We begin with a nanobody resting against a largely helical surface of its target, a DUF7344 domain-containing protein from Haloarcula sp. Atlit-7R.

Here is the target: MIEPEEVAEVPCLPGHLFEVLADVRKRYALYYLQQGDGRGTLTDIADQLVASRATTAAGNETEKKHCHVYTALYHADLPKLADCGLITFDCETGKVTAADKFDAIEPYLHFAQLAEPNDYEQFRGQLNDNE

And here is the starting binder: QVQLQESGGGLVQPGGSLRLSCAASGLTDGLYLFSWYRQAPGKERELVATTITTDSYQQYADSVKGRFTISRDNAKNTVSLQMNSLKPEDTAVYYCNLASLSEFALFSYWGQGTQVTVSS

The predicted pose of the binder on its target:
Amino acid sequence: MIEPEEVAEVPCLPGHLFEVLADVRKRYALYYLQQGDGRGTLTDIADQLVASRATTAAGNETEKKHCHVYTALYHADLPKLADCGLITFDCETGKVTAADKFDAIEPYLHFAQLAEPNDYEQFRGQLNDNE
Amino acid sequence: QVQLQESGGGLVQPGGSLRLSCAASGLTDGLYLFSWYRQAPGKERELVATTITTDSYQQYADSVKGRFTISRDNAKNTVSLQMNSLKPEDTAVYYCNLASLSEFALFSYWGQGTQVTVSS
Repeated sequence: MIEPEEVAEVPCLPGHLFEVLADVRKRYALYYLQQGDGRGTLTDIADQLVASRATTAAGNETEKKHCHVYTALYHADLPKLADCGLITFDCETGKVTAADKFDAIEPYLHFAQLAEPNDYEQFRGQLNDNE
Repeated sequence: QVQLQESGGGLVQPGGSLRLSCAASGLTDGLYLFSWYRQAPGKERELVATTITTDSYQQYADSVKGRFTISRDNAKNTVSLQMNSLKPEDTAVYYCNLASLSEFALFSYWGQGTQVTVSS
């Protein structure tokens, strides 16, 4: 069997895209931005990810989950997404905005959403309830 | 084993048309994302057009909207790209890509590419 490959050798997209979409926190952070017209904050993203069925680890208290998710977003997830050119992340203010390559990944976000319709619909409903 | 075979590239004058085709073999039933990418000399590979097997989804890069049309034949596992009103900046190697998602892992497969050259 010839392994799927290739994309790991191409800068950022789509090789980095596959790695990004395989990570539930990064994937749902992108979904959050998509639903927010390309805008969000670290704190709001962390809040929504903690509440999400797809990203919630069993057995953790809400406060510990938020700290863990916040720390992962701040130190790893959002910096990686920014390095890929998908977002800009201002770590001093916590502001997150979609960047130049965000439009290019829209088809892959849609594809991922179709592959997890129950989890994604729960997440989308969660965002609408916060209005 | 999944294999992709592109065809239809060639040399064409500005304003002309070409139709690219990508035949996939080794697929099982499921959800697949077919894409056309292109890579011009000295540039990064970029997404051109995308469709999904069980959905009416189609997306295009802004630079090709209204000129290019992606289509699929699910019975033959074939995806085509109709390219009209071609411009010199469309010159590139065009690649077919197929992606599948299994347990939150995205797998992709690439064809070998077909050259499109738009030149007077």

The binder's Leu31, Leu33, Ile52, Leu101 and Leu106, drawn from all three CDR loops, gather around the target's Phe111. Its Tyr37 and Asp55 hydrogen-bond to target Tyr108 and His110, respectively. Numbering runs sequentially along each chain, not by an antibody scheme. Every structure and change in binding here comes from a model's prediction of the interface, not from measurement.

Our first design makes the edit S108D in CDR3, where the serine lies against target Phe18. It ranks about level with the start, which remains our baseline, the best design so far. The aspartate only grazes target Pro14, and its charge finds no evident partner.

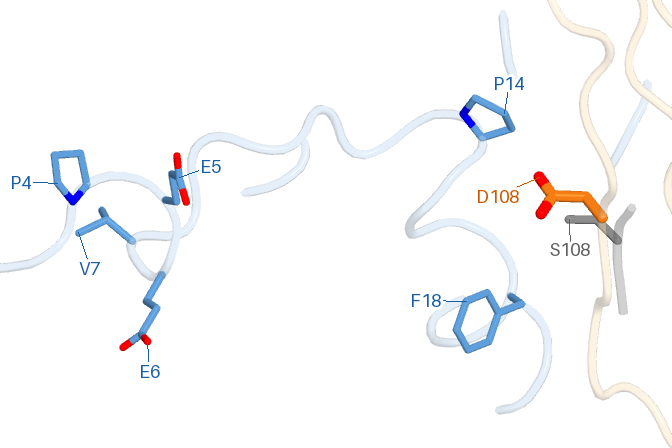
S108D near target Pro14 and Phe18, with the old side chain gray, the new one orange and target residues blue. Dashes in these pictures mark polar contacts in a single prediction; the text goes by what most predictions agree on, which may be fewer bonds.

Next come I52L in CDR2 and L101F in CDR3. Both original residues touch target Phe111, and Ile52 also reaches Leu114. The pair ranks worse. Phe101 adds contacts with target Arg27 and Ala115, but binder positions 52 and 55 both lose Leu114. That loss may matter, though we cannot separate the edits.

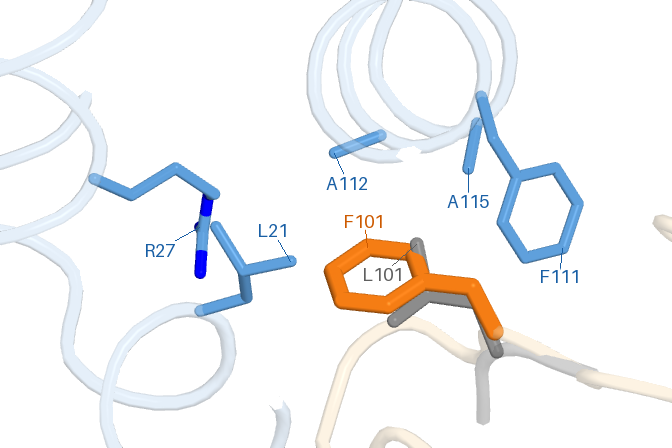
L101F beside target Arg27, Phe111 and Ala115.

F107Y and S108V change CDR3 neighbors that touch target Pro4 and Phe18, respectively. Predicted binding is essentially unchanged. Tyr107 has no consistent partner and Val108 meets target Val10, suggesting that the original contacts are replaceable.

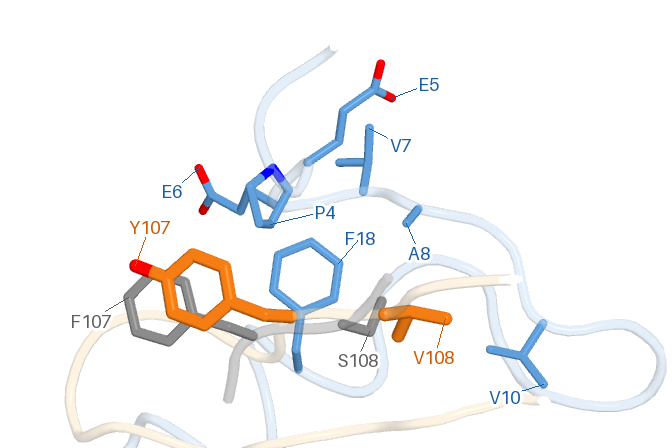
F107Y and S108V with target Pro4, Val10 and Phe18.

In CDR1, we have L31Y with S35R. Leu31 sits against target Phe111, Leu114 and Ala115, while Ser35 just brushes Tyr108. This design scores far below the baseline, and the model cannot place it reliably. Either larger side chain could be crowding the interface.

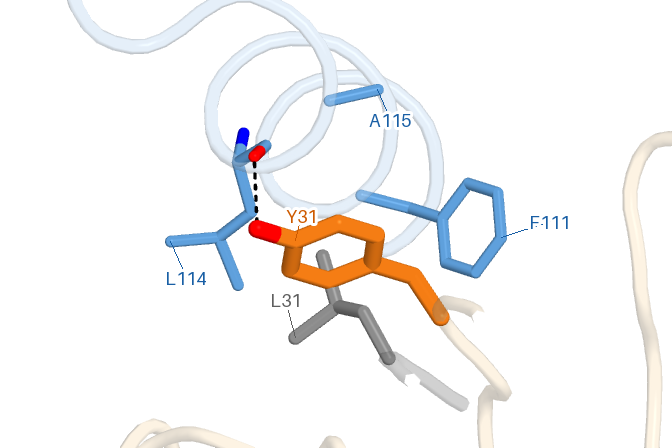
L31Y with target Phe111, Leu114 and Ala115.

Now take A99L together with S108D. In CDR3, Ala99 hardly reaches target Phe111, and Ser108 contacts Phe18. The design is predicted to bind more tightly and becomes the baseline, with both edits kept. The binder shifts, Asp108 retains Phe18, and Leu99 meets target Phe18, Tyr108 and Phe111. Since S108D alone is neutral, the likely source of the gain is leucine filling space among those aromatic rings.

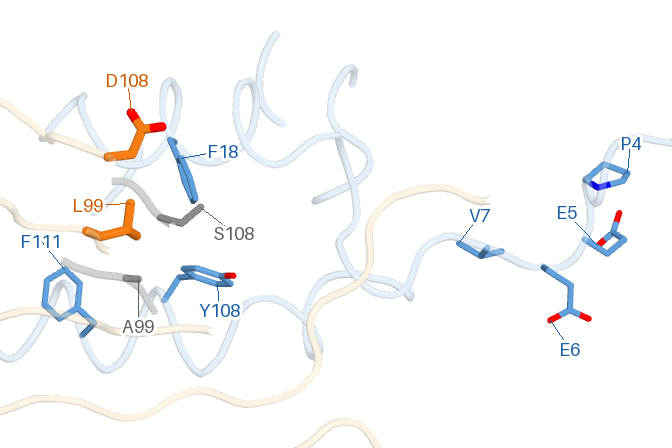
A99L and S108D with target Phe18, Tyr108 and Phe111.

D108G removes a side chain that rests on target Phe18. The result ranks worse. The binder moves again, leaving Gly108 only skimming target Glu6 and Val7, while framework residues Tyr37 and Trp110 trade target Pro14 for Val10. Serine, aspartate and valine all appear tolerated here, so glycine may make the loop too flexible.

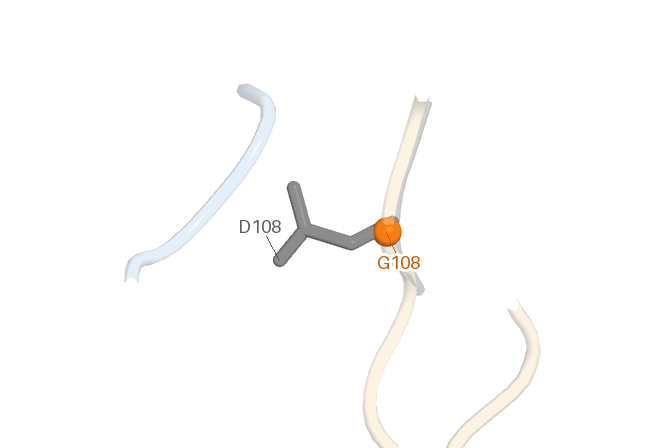
D108G, with the old binder laid onto the new pose and no target residue near enough to draw.

L33F puts a ring in place of the CDR1 leucine touching target Tyr108 and Phe111. Predicted binding is much weaker, and no dependable arrangement emerges. The space beside those aromatics may be too tight for phenylalanine.

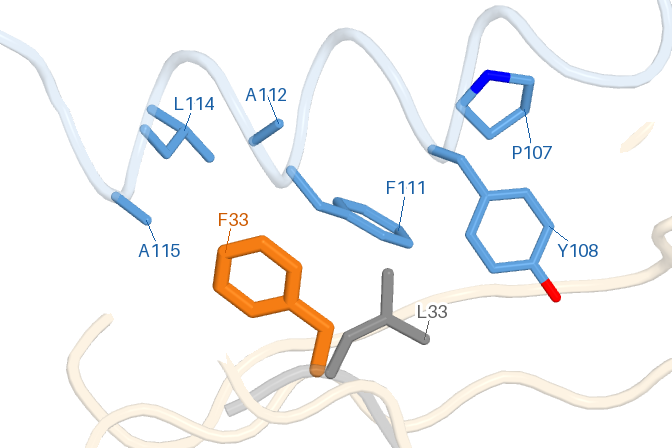
L33F beside target Tyr108 and Phe111.

L31V shortens the CDR1 side chain lying against target Phe111, Leu114 and Ala115. It scores above the baseline, and we carry it forward. Valine keeps the same partners, and binder Ile52 gains target His110. Perhaps a compact hydrophobic residue lets the neighboring loop settle closer to the helix.

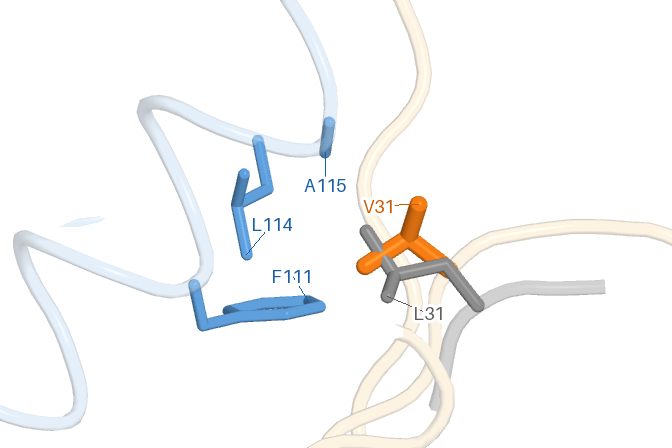
L31V against target Phe111, Leu114 and Ala115.

With S100I, we change a CDR3 serine at the fringe of target Phe111. The ranking hardly moves, so serine stays. Isoleucine makes the same marginal contact, apparently adding no useful packing.

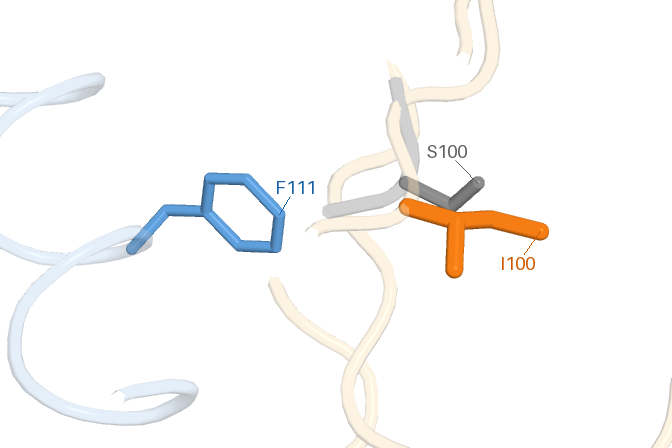
S100I near target Phe111.

The next design combines T54S and L106F. Thr54 in CDR2 grazes target Leu114, while Leu106 in CDR3 now nestles against Phe18, Leu21 and Ala22. It ranks far worse, with the binder's placement uncertain. Crowding at position 106 is plausible, but neither edit is tested alone.

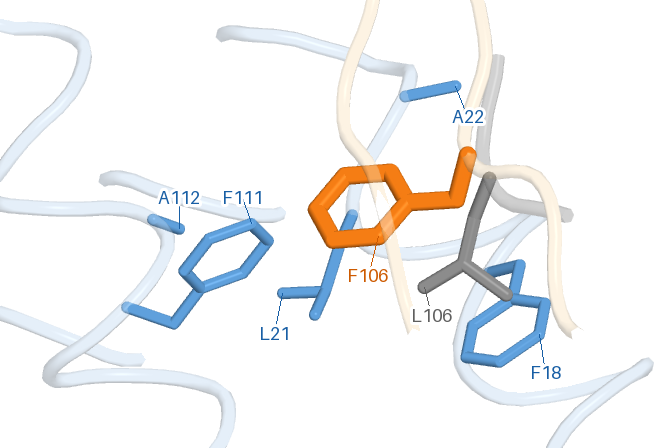
L106F among target Phe18, Leu21 and Ala22.

V31M arrives with Q59L. Val31 contacts target Phe111, Leu114 and Ala115, and Gln59 in CDR2 lies on Pro107. Together they score far below the baseline, yielding no trustworthy complex. Methionine may be too long for its site, although losing the polar glutamine could also contribute.

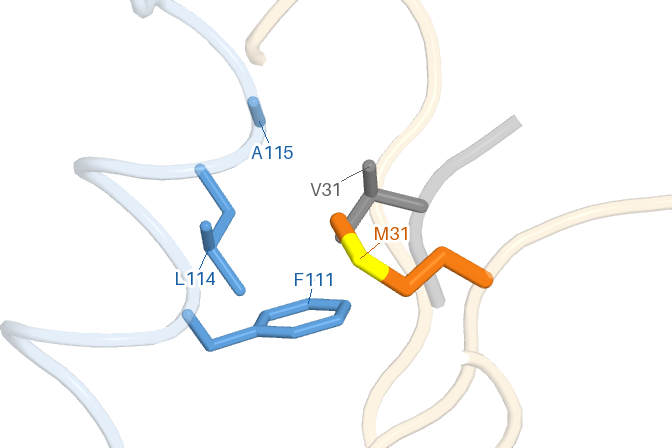
V31M with target Phe111, Leu114 and Ala115.

L33R brings a positive charge to where leucine meets target Tyr108 and Phe111. The design is predicted to bind far more weakly, and its contacts cannot be read with confidence. Burying charge is costly, and alongside L33F this suggests a site sensitive to both size and chemistry.

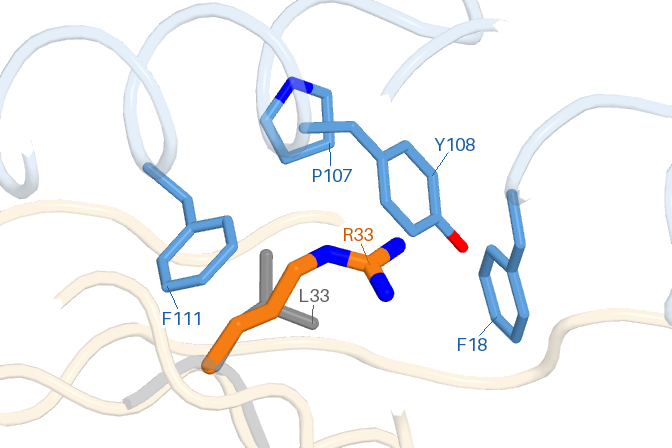
L33R laid onto the earlier design's pose, near target Tyr108 and Phe111.

Now we see L101F on its own. In this baseline, Leu101 touches target Arg27, Phe111, Ala112 and Ala115. The design ranks far worse. The ring lacks the Ala112 contact, the binder shifts, and its Val31 loses Ala115. The extra bulk may fit poorly against the helix.

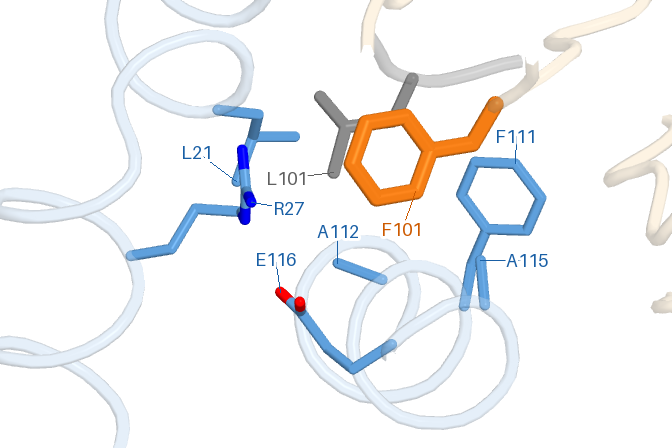
L101F among target Arg27, Phe111, Ala112 and Ala115.

L106D swaps in an acid for the leucine against target Phe18, Leu21 and Ala22. It scores far below the baseline, and the model finds no convincing placement. That nonpolar patch probably cannot repay the cost of stripping water from a carboxylate.

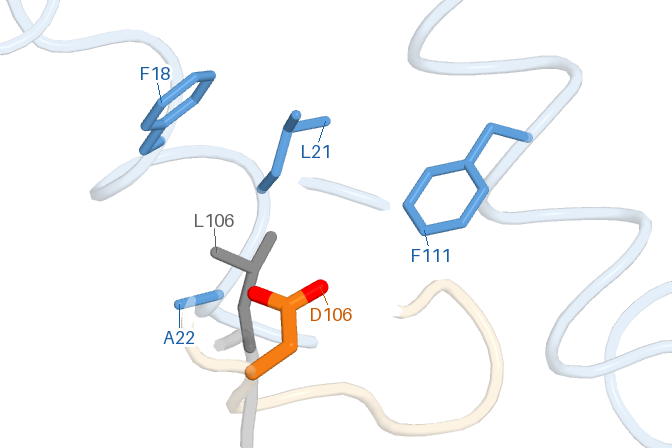
L106D laid onto the earlier design's pose, near target Phe18, Leu21 and Ala22.

E103R reverses the charge of a CDR3 residue that only brushes target Arg27. Predicted binding tightens, giving us a new baseline. Arg103 forms a salt bridge with target Asp119 and hydrogen-bonds to the backbone of Arg53, while its own backbone bonds to Arg27. Arginine's reach and positive charge seem to suit this polar edge.

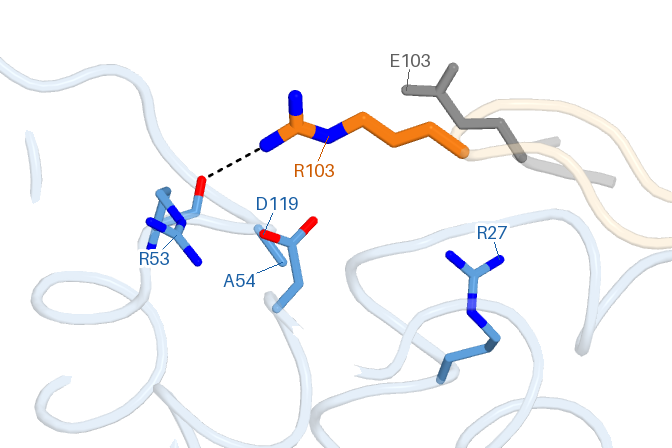
E103R with target Arg27, Arg53 and Asp119.

Y32N replaces a CDR1 tyrosine that has little contact with target Phe111. This ranks worse. Asparagine is just as peripheral, while binder Asn97 gains target Phe18 and Arg103 loses its backbone bond to target Arg27. The local contacts do not explain the result; tyrosine may help support the loops.

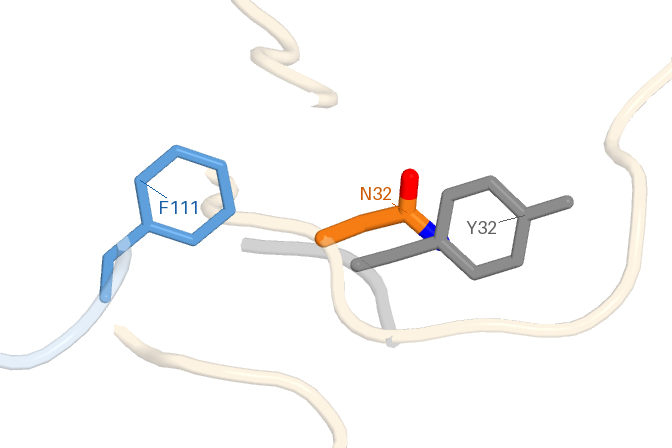
Y32N near target Phe111.

L101F returns with Arg103 present, again replacing the leucine against target Arg27, Phe111, Ala112 and Ala115. The design is predicted to bind much more weakly. Phenylalanine keeps all those partners, but Arg103 loses its backbone bond, and framework residues Leu47 and Trp110 lose target Tyr108 and Phe18, respectively. Every design containing this ring loses contact elsewhere, suggesting that it disturbs the wider fit.

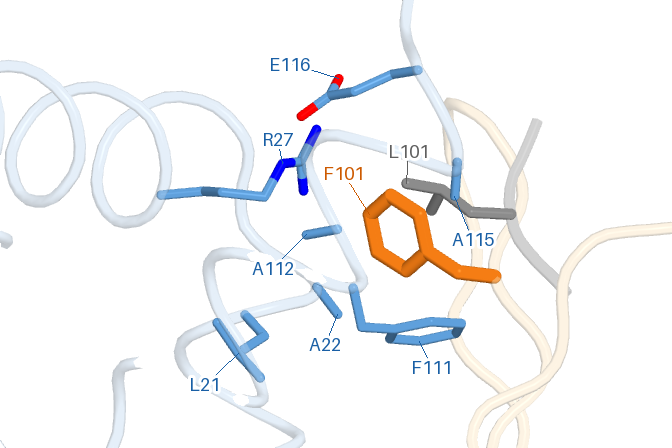
L101F with target Arg27, Phe111, Ala112 and Ala115.

The best design overall therefore carries L31V, A99L, E103R and S108D. It ranks far better than the start, and its interface is predicted with confidence.

Here is its sequence: QVQLQESGGGLVQPGGSLRLSCAASGLTDGVYLFSWYRQAPGKERELVATTITTDSYQQYADSVKGRFTISRDNAKNTVSLQMNSLKPEDTAVYYCNLLSLSRFALFDYWGQGTQVTVSS

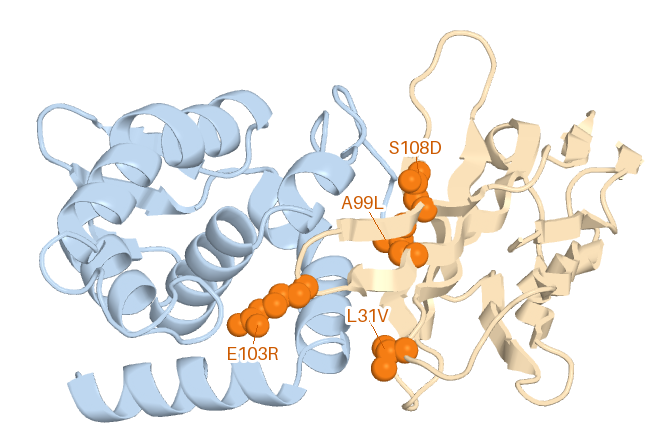
The final complex, with the target pale blue, the binder pale orange and side chains that differ from the start as orange spheres.

So what does this target want? The predictions favor closely fitting aliphatic side chains around its Phe18, Tyr108 and Phe111. On the binder, that means a compact valine at 31 and leucines at 33, 99, 101 and 106, with Ile52 covering target His110, Phe111 and Leu114.

Around that core, they favor arginine at binder position 103, reaching target Asp119 and the backbone of Arg53. The modelled interface also has hydrogen bonds from binder Tyr37, Asp55 and Tyr57 to target Tyr108, His110 and Glu106, respectively, though no edit tests those binder residues. Binder positions 100, 107 and 108 appear more forgiving.

The predictions disfavor phenylalanine at binder positions 33 and 101, arginine at 33, aspartate at 106, glycine at 108 and asparagine in place of Tyr32. Larger residues at 31 and 106 are suspect too, although that evidence comes only from paired edits. The favored pattern is to fill the hydrophobic core without crowding it, and to place charge at the edge where it has a partner.